A lysine on a helix stands out at this site on the SseB protein N-terminal domain-containing protein from Alphaproteobacteria: the starting minibinder both pairs with its charge and rests bulky side chains against it.

Target sequence: MSECNYLGFAIVLKDFEPQNDLEVAIVEAKRGHLHIDALLMNIAASSLFISSKAEVRDDGRGFDPLLLEKDGKPLVAAFSSSDRPRLHSDVASYILQMNGREFFLRLPPKYGVIINPGYATQLIIAPDATPSLRDKLKA

Starting binder, 91 residues: MDIYEFIKELKKKLVEIAGGDEKKVEILIIKYPKKKNHYLLIITFFVDISDEKFKKVLKTIKELIKKLDPEIKLDIRFVIDTYNNPINISN

Computed backbone of the complex, before any changes:
Amino acid sequence: MSECNYLGFAIVLKDFEPQNDLEVAIVEAKRGHLHIDALLMNIAASSLFISSKAEVRDDGRGFDPLLLEKDGKPLVAAFSSSDRPRLHSDVASYILQMNGREFFLRLPPKYGVIINPGYATQLIIAPDATPSLRDKLKA
Amino acid sequence: MDIYEFIKELKKKLVEIAGGDEKKVEILIIKYPKKKNHYLLIITFFVDISDEKFKKVLKTIKELIKKLDPEIKLDIRFVIDTYNNPINISN
């Protein structure tokens, strides 16, 4: 049993129970049992749940993505199921659901993506890799 | 010490505790959107960390916080990625 403590120190998150096909694919890729290209296509075919710092309207207005930084580079936070973003509700309490393909096609250049930040299934697509992924998805 | 200098020094020290491979420790930062000088760090270890080593991690953080700008508020989360293979896709 884990306890969460935000007063200067926090809980260790160690276990991850996959709840859908995307999450199984992420675990299998991390185990070396699924090729990265196949994982990327699985992500693109899946629903992603993108954290927003502001309420998102039906037409998409107001979307203000939660950004993390790694080495000074911005990463948009997205999640593999609708309940996972609640881990970070204190920094972003709103969710935009998108198909992964659409999400990657709409992603501005210079932004990367982090899937499941704060979970053992965390994975990063660096800003320098998202343009070529976008080009592959257009084809 | 500002938050970015803190992260740089912290990563060096945590890498040593985790066995010396820089690729086994990752630190991500989130700025709280409506709070001044308030940050969340997500510290990920890509190796299993024993209870003894984790005590050293906590002690190291407590000591380094003494050098952090006192106006900065810091929350920390830890992740242990037991699969040992970070997925960082780059060109």
């Amino acid at each position: 049993m884990s306890e969460c403590n935000y007063l200067g120190f926090a809980i260790v998150l160690k276990d991850f129970e996959p709840q859908n096909d995307l999450e199984v694919a992420i675990v299998e890729a991390k185990r070396g049992h699924l090729h990265i290209d196949a994982l990327l296509m699985n992500i693109a075919a899946s629903s992603l749940f993108i954290s927003s710092k502001a309420e998102v309207r039906d037409d998409g207005r107001g979307f203000d993505p939660l950004l993390l930084e790694k080495d000074g580079k911005p990463l948009v936070a997205a999640f593999s199921s609708s309940d996972r973003p609640r881990l970070h509700s204190d920094v972003a309490s709103y969710i935009l659901q998108m198909n992964g393909r659409e999400f990657f096609l709409r992603l501005p250049p210079k932004y990367g993506v982090i899937i499941n930040p704060g979970y053992a299934t965390q994975l990063i697509i660096a800003p320098d890799a998202t343009p070529s992924l976008r080009d592959k998805l257009k084809a | 010490m500002d938050i970015y200098e803190f992260i740089k020094e912290l990563k060096k020290k945590l890498v040593e505790i985790a066995g010396g491979d820089e690729k086994k420790v990752e630190i991500l930062i989130i700025k709280y959107p409506k709070k001044k000088n308030h940050y969340l760090l997500i510290i990920t270890f890509f190796v299993d960390i024993s209870d003894e080593k984790f005590k050293k991690v906590l002690k190291t953080i407590k000591e380094l916080i003494k050098k952090l700008d006192p106006e900065i508020k810091l929350d920390i989360r830890f992740v242990i990625d037991t699969y040992n293979n970070p997925i960082n896709i780059s060109n």

All structures and outcomes here are computed estimates of the interface and its quality, untested by experiment. Each mutant is made from the working design, the best so far, and compared with it.

## A loop proline

What does P33→I do in the loop after the binder's first strand? Predicted affinity falls, so proline stays. It rests against target K53 and V91, whereas isoleucine reaches only K53. New contacts between binder N85 and target K30 evidently do not compensate. Proline restricts the backbone, and it may hold this loop in a shape that meets V91.

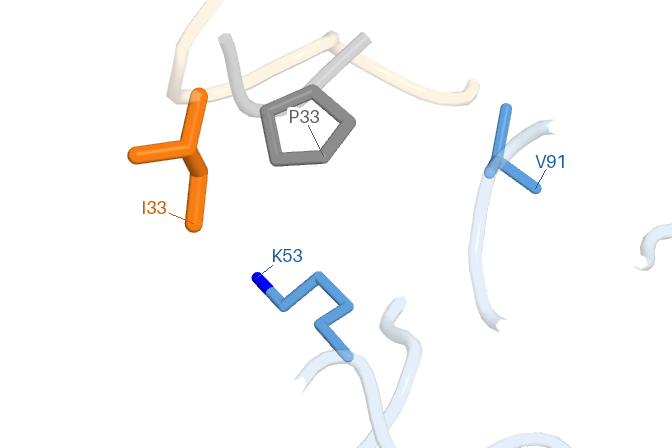
P33→I beside target K53 and V91, with the old side chain gray, the new one orange and target residues blue. In every panel, a dashed line is a polar contact in that particular model; some don't hold up in repeat predictions, and the text doesn't count them.

## An isomer in the first strand

Can moving one methyl group, as I29→L does, make a difference? This mutant outperforms in silico and becomes the working design. Both residues lie against target E69 and share a backbone hydrogen bond with it. The differences appear elsewhere: binder K31 gains a salt bridge to E69, and binder N85 engages target A29 and K30. Leucine may let the strand settle differently, though its own contacts do not explain the gain.

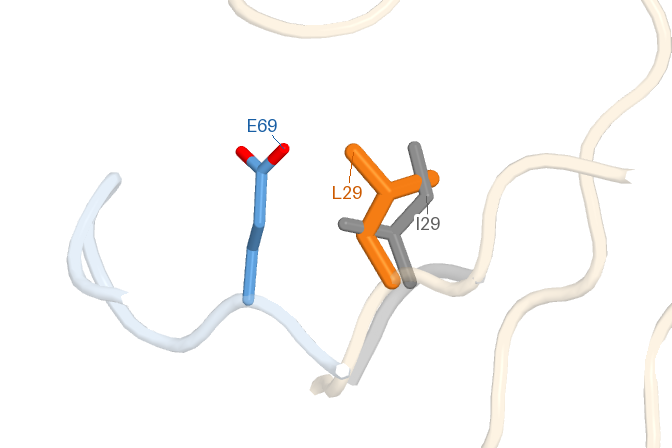
I29→L next to target E69.

## Arginine and glutamate

How does K62→R/N88→E fare, with one mutation in the binder's second helix and one in its tail? Predicted affinity is about the same, and neither is kept. Position 62 trades a glancing contact with target L7 for one with F9. The glutamate forms a salt bridge with target K70 and leans on I124, both of which asparagine only grazed. Meanwhile, binder N85 loses its hydrogen bond to target A29, perhaps offsetting these additions.

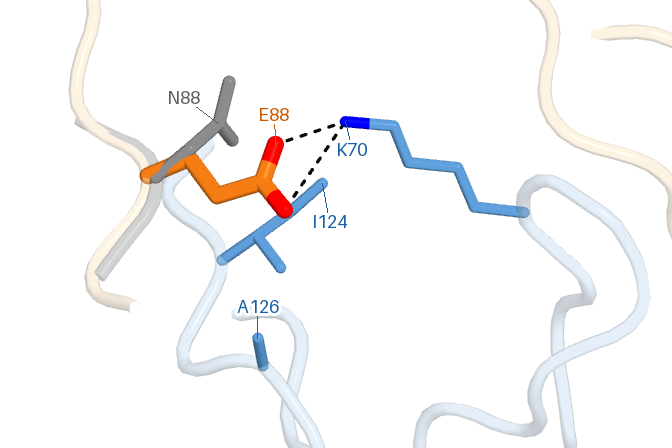
N88→E with target K70, I124 and A126.

## Valine and glutamate

What if the same glutamate has another partner, as in I65→V/N88→E? The mutant runs level with the working design in silico and is set aside. The smaller valine in the second helix draws away from target N5. Binder E88 again pairs with target K70, and binder N85 again loses its bond to target A29. In both combinations, an attractive-looking salt bridge comes with no net benefit.

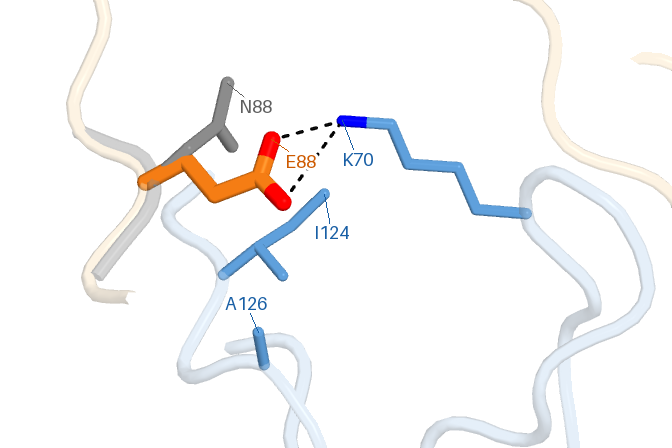
N88→E in this second combination, near target K70, I124 and A126.

## Along the tail

What comes of N84→Y/I87→L in the binder's tail? Predicted affinity rises, and both mutations are carried forward. Position 84 has no lasting contact before or after. At 87, leucine keeps isoleucine's contacts with target A29, K30, I36 and L123 and adds L39, although the backbone bond to I124 goes, as do contacts from the binder's second strand. A better fit in this largely nonpolar pocket is plausible, but neither mutation is tested alone.

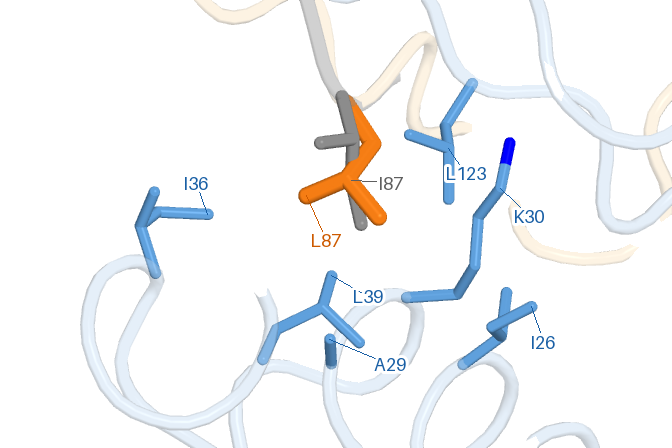
I87→L among target I26, A29, K30, I36, L39 and L123.

## The third strand and beyond

How does the interface respond to F78→M/D81→Y? The mutant underperforms in silico and is dropped. Phenylalanine sat against target I11, while methionine only skims F9 through V12. Tyrosine at 81 hydrogen-bonds to the backbone of target G118 and touches Y119 and A120, but gives up aspartate's salt bridge with K30. Either loss could outweigh the new contacts.

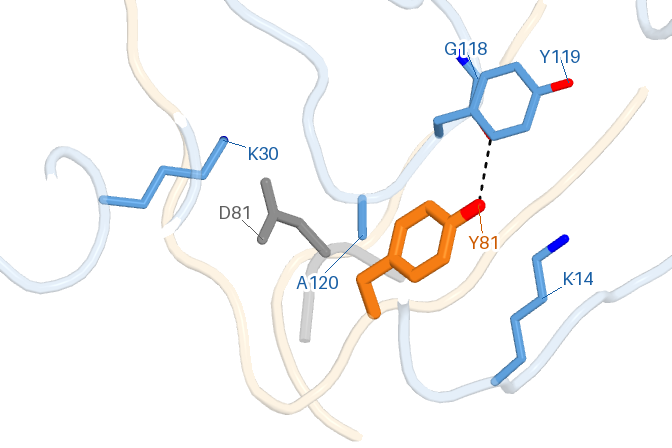
D81→Y with target K14, K30, G118, Y119 and A120.

## Four scattered positions

Where does L29→D/I65→F/L74→A/L87→M lead? Predicted affinity falls steeply, and the working design stands. Aspartate at 29 puts a negative charge beside target E69, which loses its bonds to binder Y4 and K31. Alanine at 74 loses a backbone bond to target N5, and position 65 shifts from target C4 to N5. Methionine at 87 regains the bond to target I124 but misses L39. Repulsion at E69 is a likely contributor, though the four effects cannot be separated.

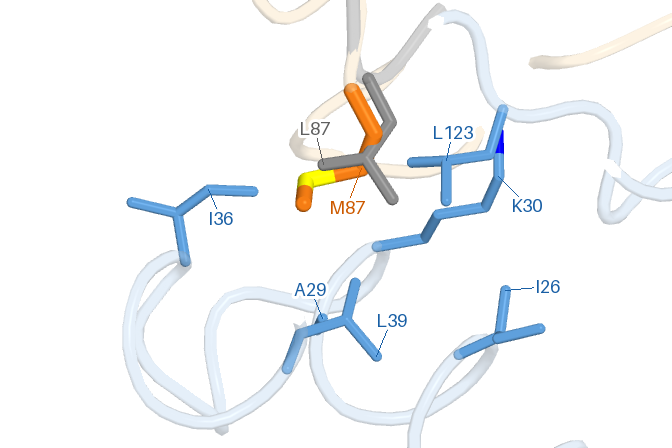
L87→M among target I26, A29, K30, I36, L39 and L123.

## Alanine and aspartate

What follows from L28→A/N85→D, in the first strand and the tail? This pair underperforms by a wide margin in silico and is discarded. Leucine nestled against target L68 and K70, whereas alanine hardly reaches that strand. Aspartate at 85 keeps only a backbone-mediated bond out of asparagine's contacts with target K30. Thinner packing at either place could account for the result.

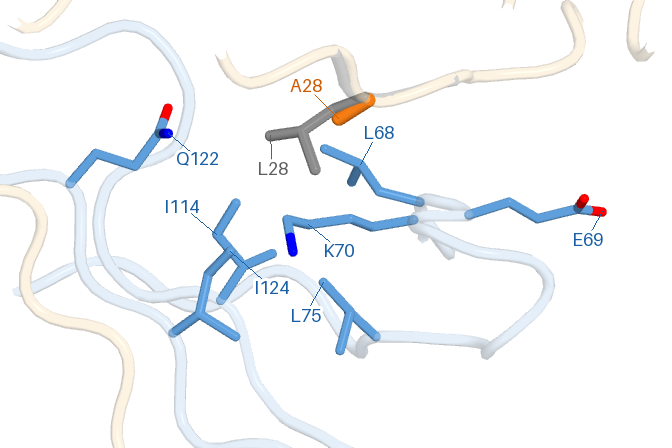
L28→A facing target L68, E69, K70, L75, I114, Q122 and I124.

## Two strands and a helix

And what about L40→K/I65→V/R77→L/F78→L? It outperforms in silico, and all four mutations enter the working design. Arginine at 77 hydrogen-bonded to target H88; leucine instead lies against target A10, V12 and L87. Lysine at 40, where leucine had no stable contact, takes over the bond to H88 and forms a salt bridge with target D90.

Position 78 moves from target I11 to F9 and gains backbone bonds to A10 and V12, while position 65 moves from target C4 to N5. The combination seems to improve strand pairing while still satisfying the nearby polar residues, but no single mutation can claim the credit.

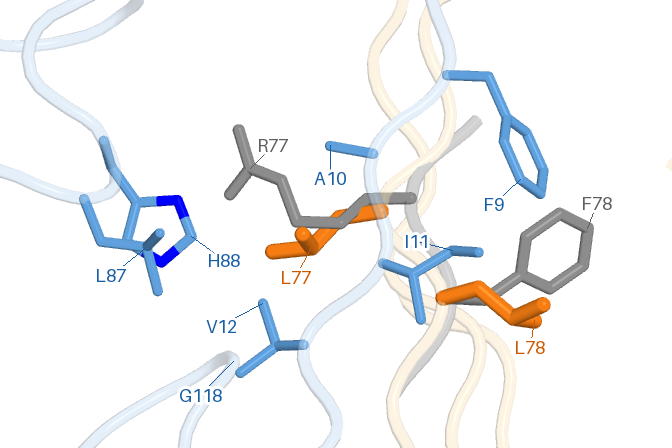
R77→L/F78→L with target F9, A10, I11, V12, L87, H88 and G118.

## A ring at position 28

What happens with L28→Y alone? Predicted affinity falls sharply, so leucine remains. Tyrosine keeps the contacts with target L68 and K70 and extends to L75, I114 and I124. Target Q122 swaps its hydrogen bond from binder E26 to T44. These contacts do not explain so large a fall, though the ring may be too bulky or its hydroxyl awkward to bury. Touching more of the target need not mean fitting it better.

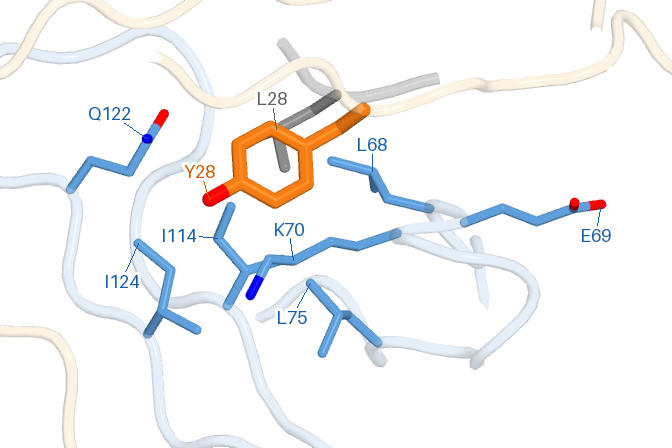
L28→Y amid target L68, K70, L75, I114, Q122 and I124.

## Polar residues at 80 and 87

How does the binder take I80→N/L87→D? It underperforms in silico, and neither mutation is retained. Isoleucine at 80 pressed against target L13, while asparagine merely brushes V12 through K14. Aspartate at 87 leaves the pocket around target I36, L39 and L123, and binder N85 lets go of target K30. The cost of burying a charge among nonpolar residues probably contributes.

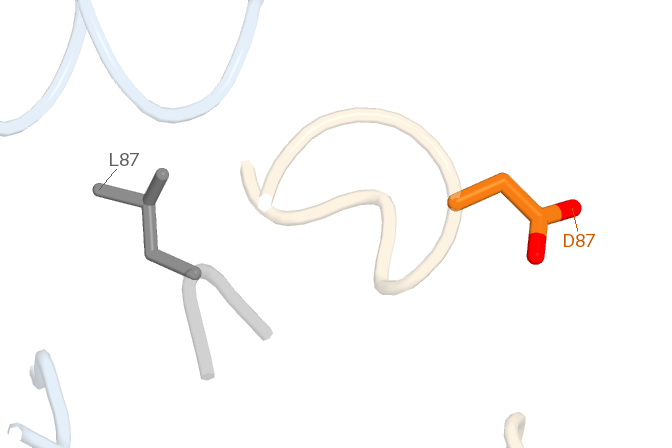
L87→D with the old binder laid onto the new pose, and no target residue close enough to draw.

## Serine, methionine and two lysines

What is the effect of P33→S/I42→M/D75→K/L87→K? Predicted affinity falls, leaving the working design as it is. Lysine at 75 replaces a like-charge encounter with target D90 by a salt bridge, and methionine at 42 exchanges target H88 for L68 while keeping P117. However, serine at 33 loses target K53 and V91, and lysine at 87 vacates its pocket. Both losses echo earlier mutants and may outweigh the new charge pair.

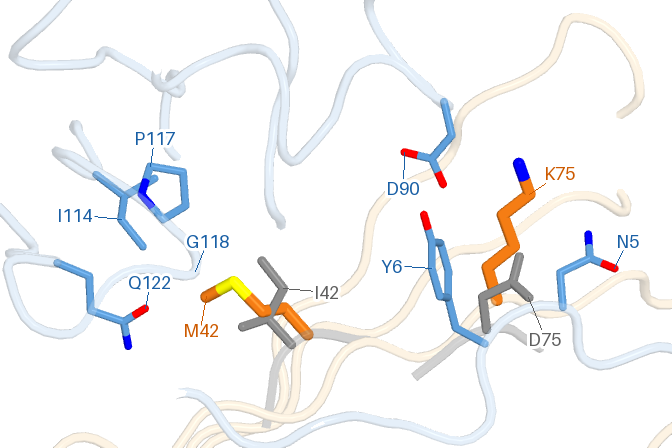
I42→M/D75→K with target N5, Y6, D90, I114, P117, G118 and Q122.

## Position 75 on its own

Does D75→L, in the third strand, shift the balance? Predicted affinity holds roughly steady, so aspartate stays. Leucine removes the negative charge near target D90 and touches G8, but it gives up contact with Y6 and a hydrogen bond to the G8 backbone. The relief and the losses may simply cancel.

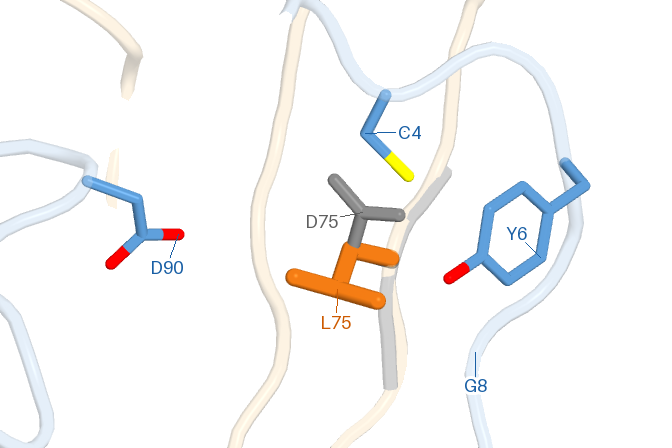
D75→L near target C4, Y6, G8 and D90.

## A hydroxyl in the tail

What does I89→T bring? The mutant underperforms in silico and is not adopted. Isoleucine sat against target I36, L40 and I125, with backbone bonds to I124 and A126. Threonine maintains none of this, and binder N85 also loses its hydrogen bonds to target K30. Both side chains branch close to the backbone, so isoleucine's larger nonpolar surface is probably what holds this stretch in place.

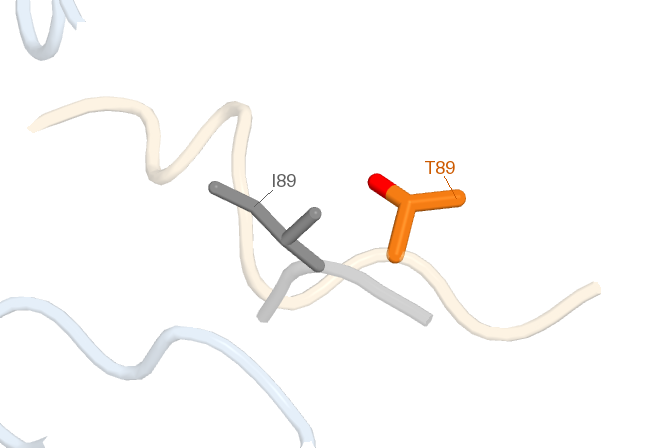
I89→T with the old binder overlaid on the new pose, where no target residue lies near enough to show.

## Two charge reversals

How does E26→R/K40→E/L68→Q/I72→S turn out? Predicted affinity falls a long way, and the mutant is rejected. It cannot be placed reliably on the target, so its contacts are unknown. Previously, binder E26 paired with target K70 and binder K40 with target D90, while binder L68 and I72 made only faint contact. Turning both attractions into potential repulsions is a reasonable, unproven explanation.

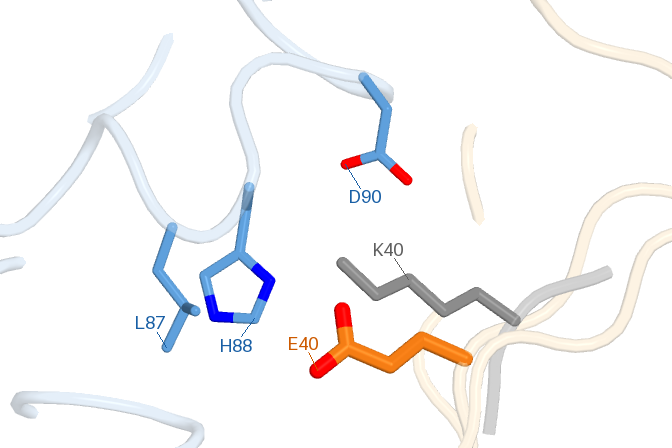
K40→E near target L87, H88 and D90, with the mutant laid onto the earlier design's pose.

## Across the interface

What results from E26→D/L28→H/L77→Q/Y83→F? In silico it underperforms heavily, and none of the four is kept. Aspartate at 26 preserves the salt bridge to target K70 but loses Q122, and histidine at 28 still meets target L68 and K70. Glutamine at 77 loses target V12 and L87, while phenylalanine at 83 keeps K30 but loses V27, R31 and A120. These losses may add up, and a polar ring at 28 is again suspect.

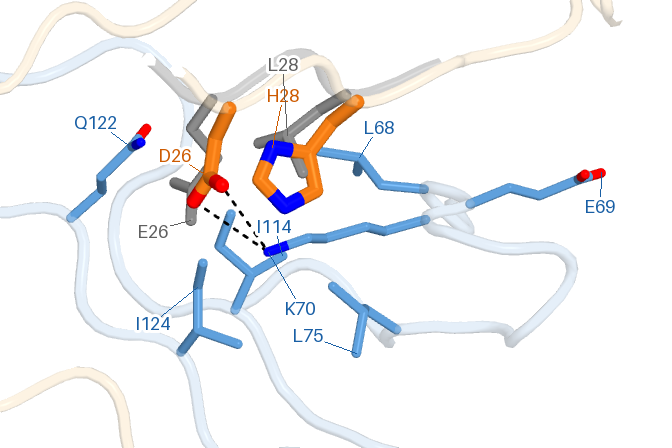
L28→H/E26→D beside target L68, E69, K70 and Q122.

## What the predictions favor

The best design overall carries I29→L/L40→K/I65→V/R77→L/F78→L/N84→Y/I87→L. It far outperforms the starting binder in silico, and its interface is predicted with confidence.

Final sequence: MDIYEFIKELKKKLVEIAGGDEKKVEILLIKYPKKKNHYKLIITFFVDISDEKFKKVLKTIKELVKKLDPEIKLDILLVIDTYYNPLNISN

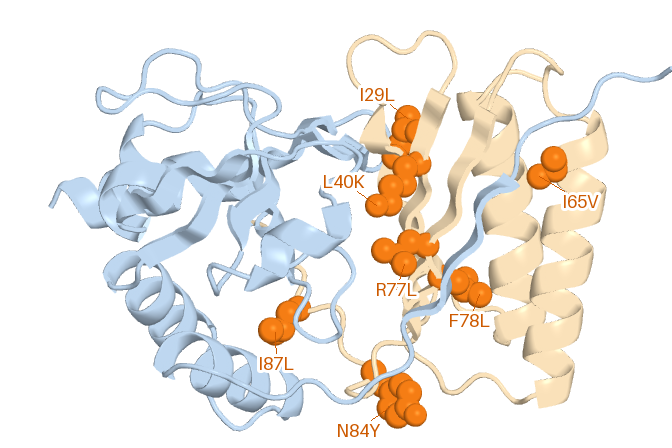
The final complex, with the target pale blue, the binder pale orange and side chains that differ from the start as orange spheres.

The predictions favor a binder that pairs its backbone with the target in three places. In the first strand, binder L29 bonds to target E69, flanked by an acid at 26 for target K70 and a base at 31 for E69. Leucine is preferred at 28, and proline at 33 in the following loop.

In the third strand, binder L74, I76 and L78 pair along target Y6 through V12. Leucine at 77 covers a nonpolar patch, and lysine at 40 serves target H88 and D90, though these mutations are supported only as a group.

In the tail, binder D81, Y83 and N85 surround target K30. Binder L87 and I89 supply aliphatic side chains for the surface around target I36, and I89 pairs with the backbone of target I124 and A126.

The predictions argue against charge at binder position 87, threonine at 89 and tyrosine at 28. Less directly, they disfavor alanine or histidine at 28, an acid at 29, and reversed charges at 26 and 40. Extra contacts or salt bridges alone do not ensure higher predicted affinity.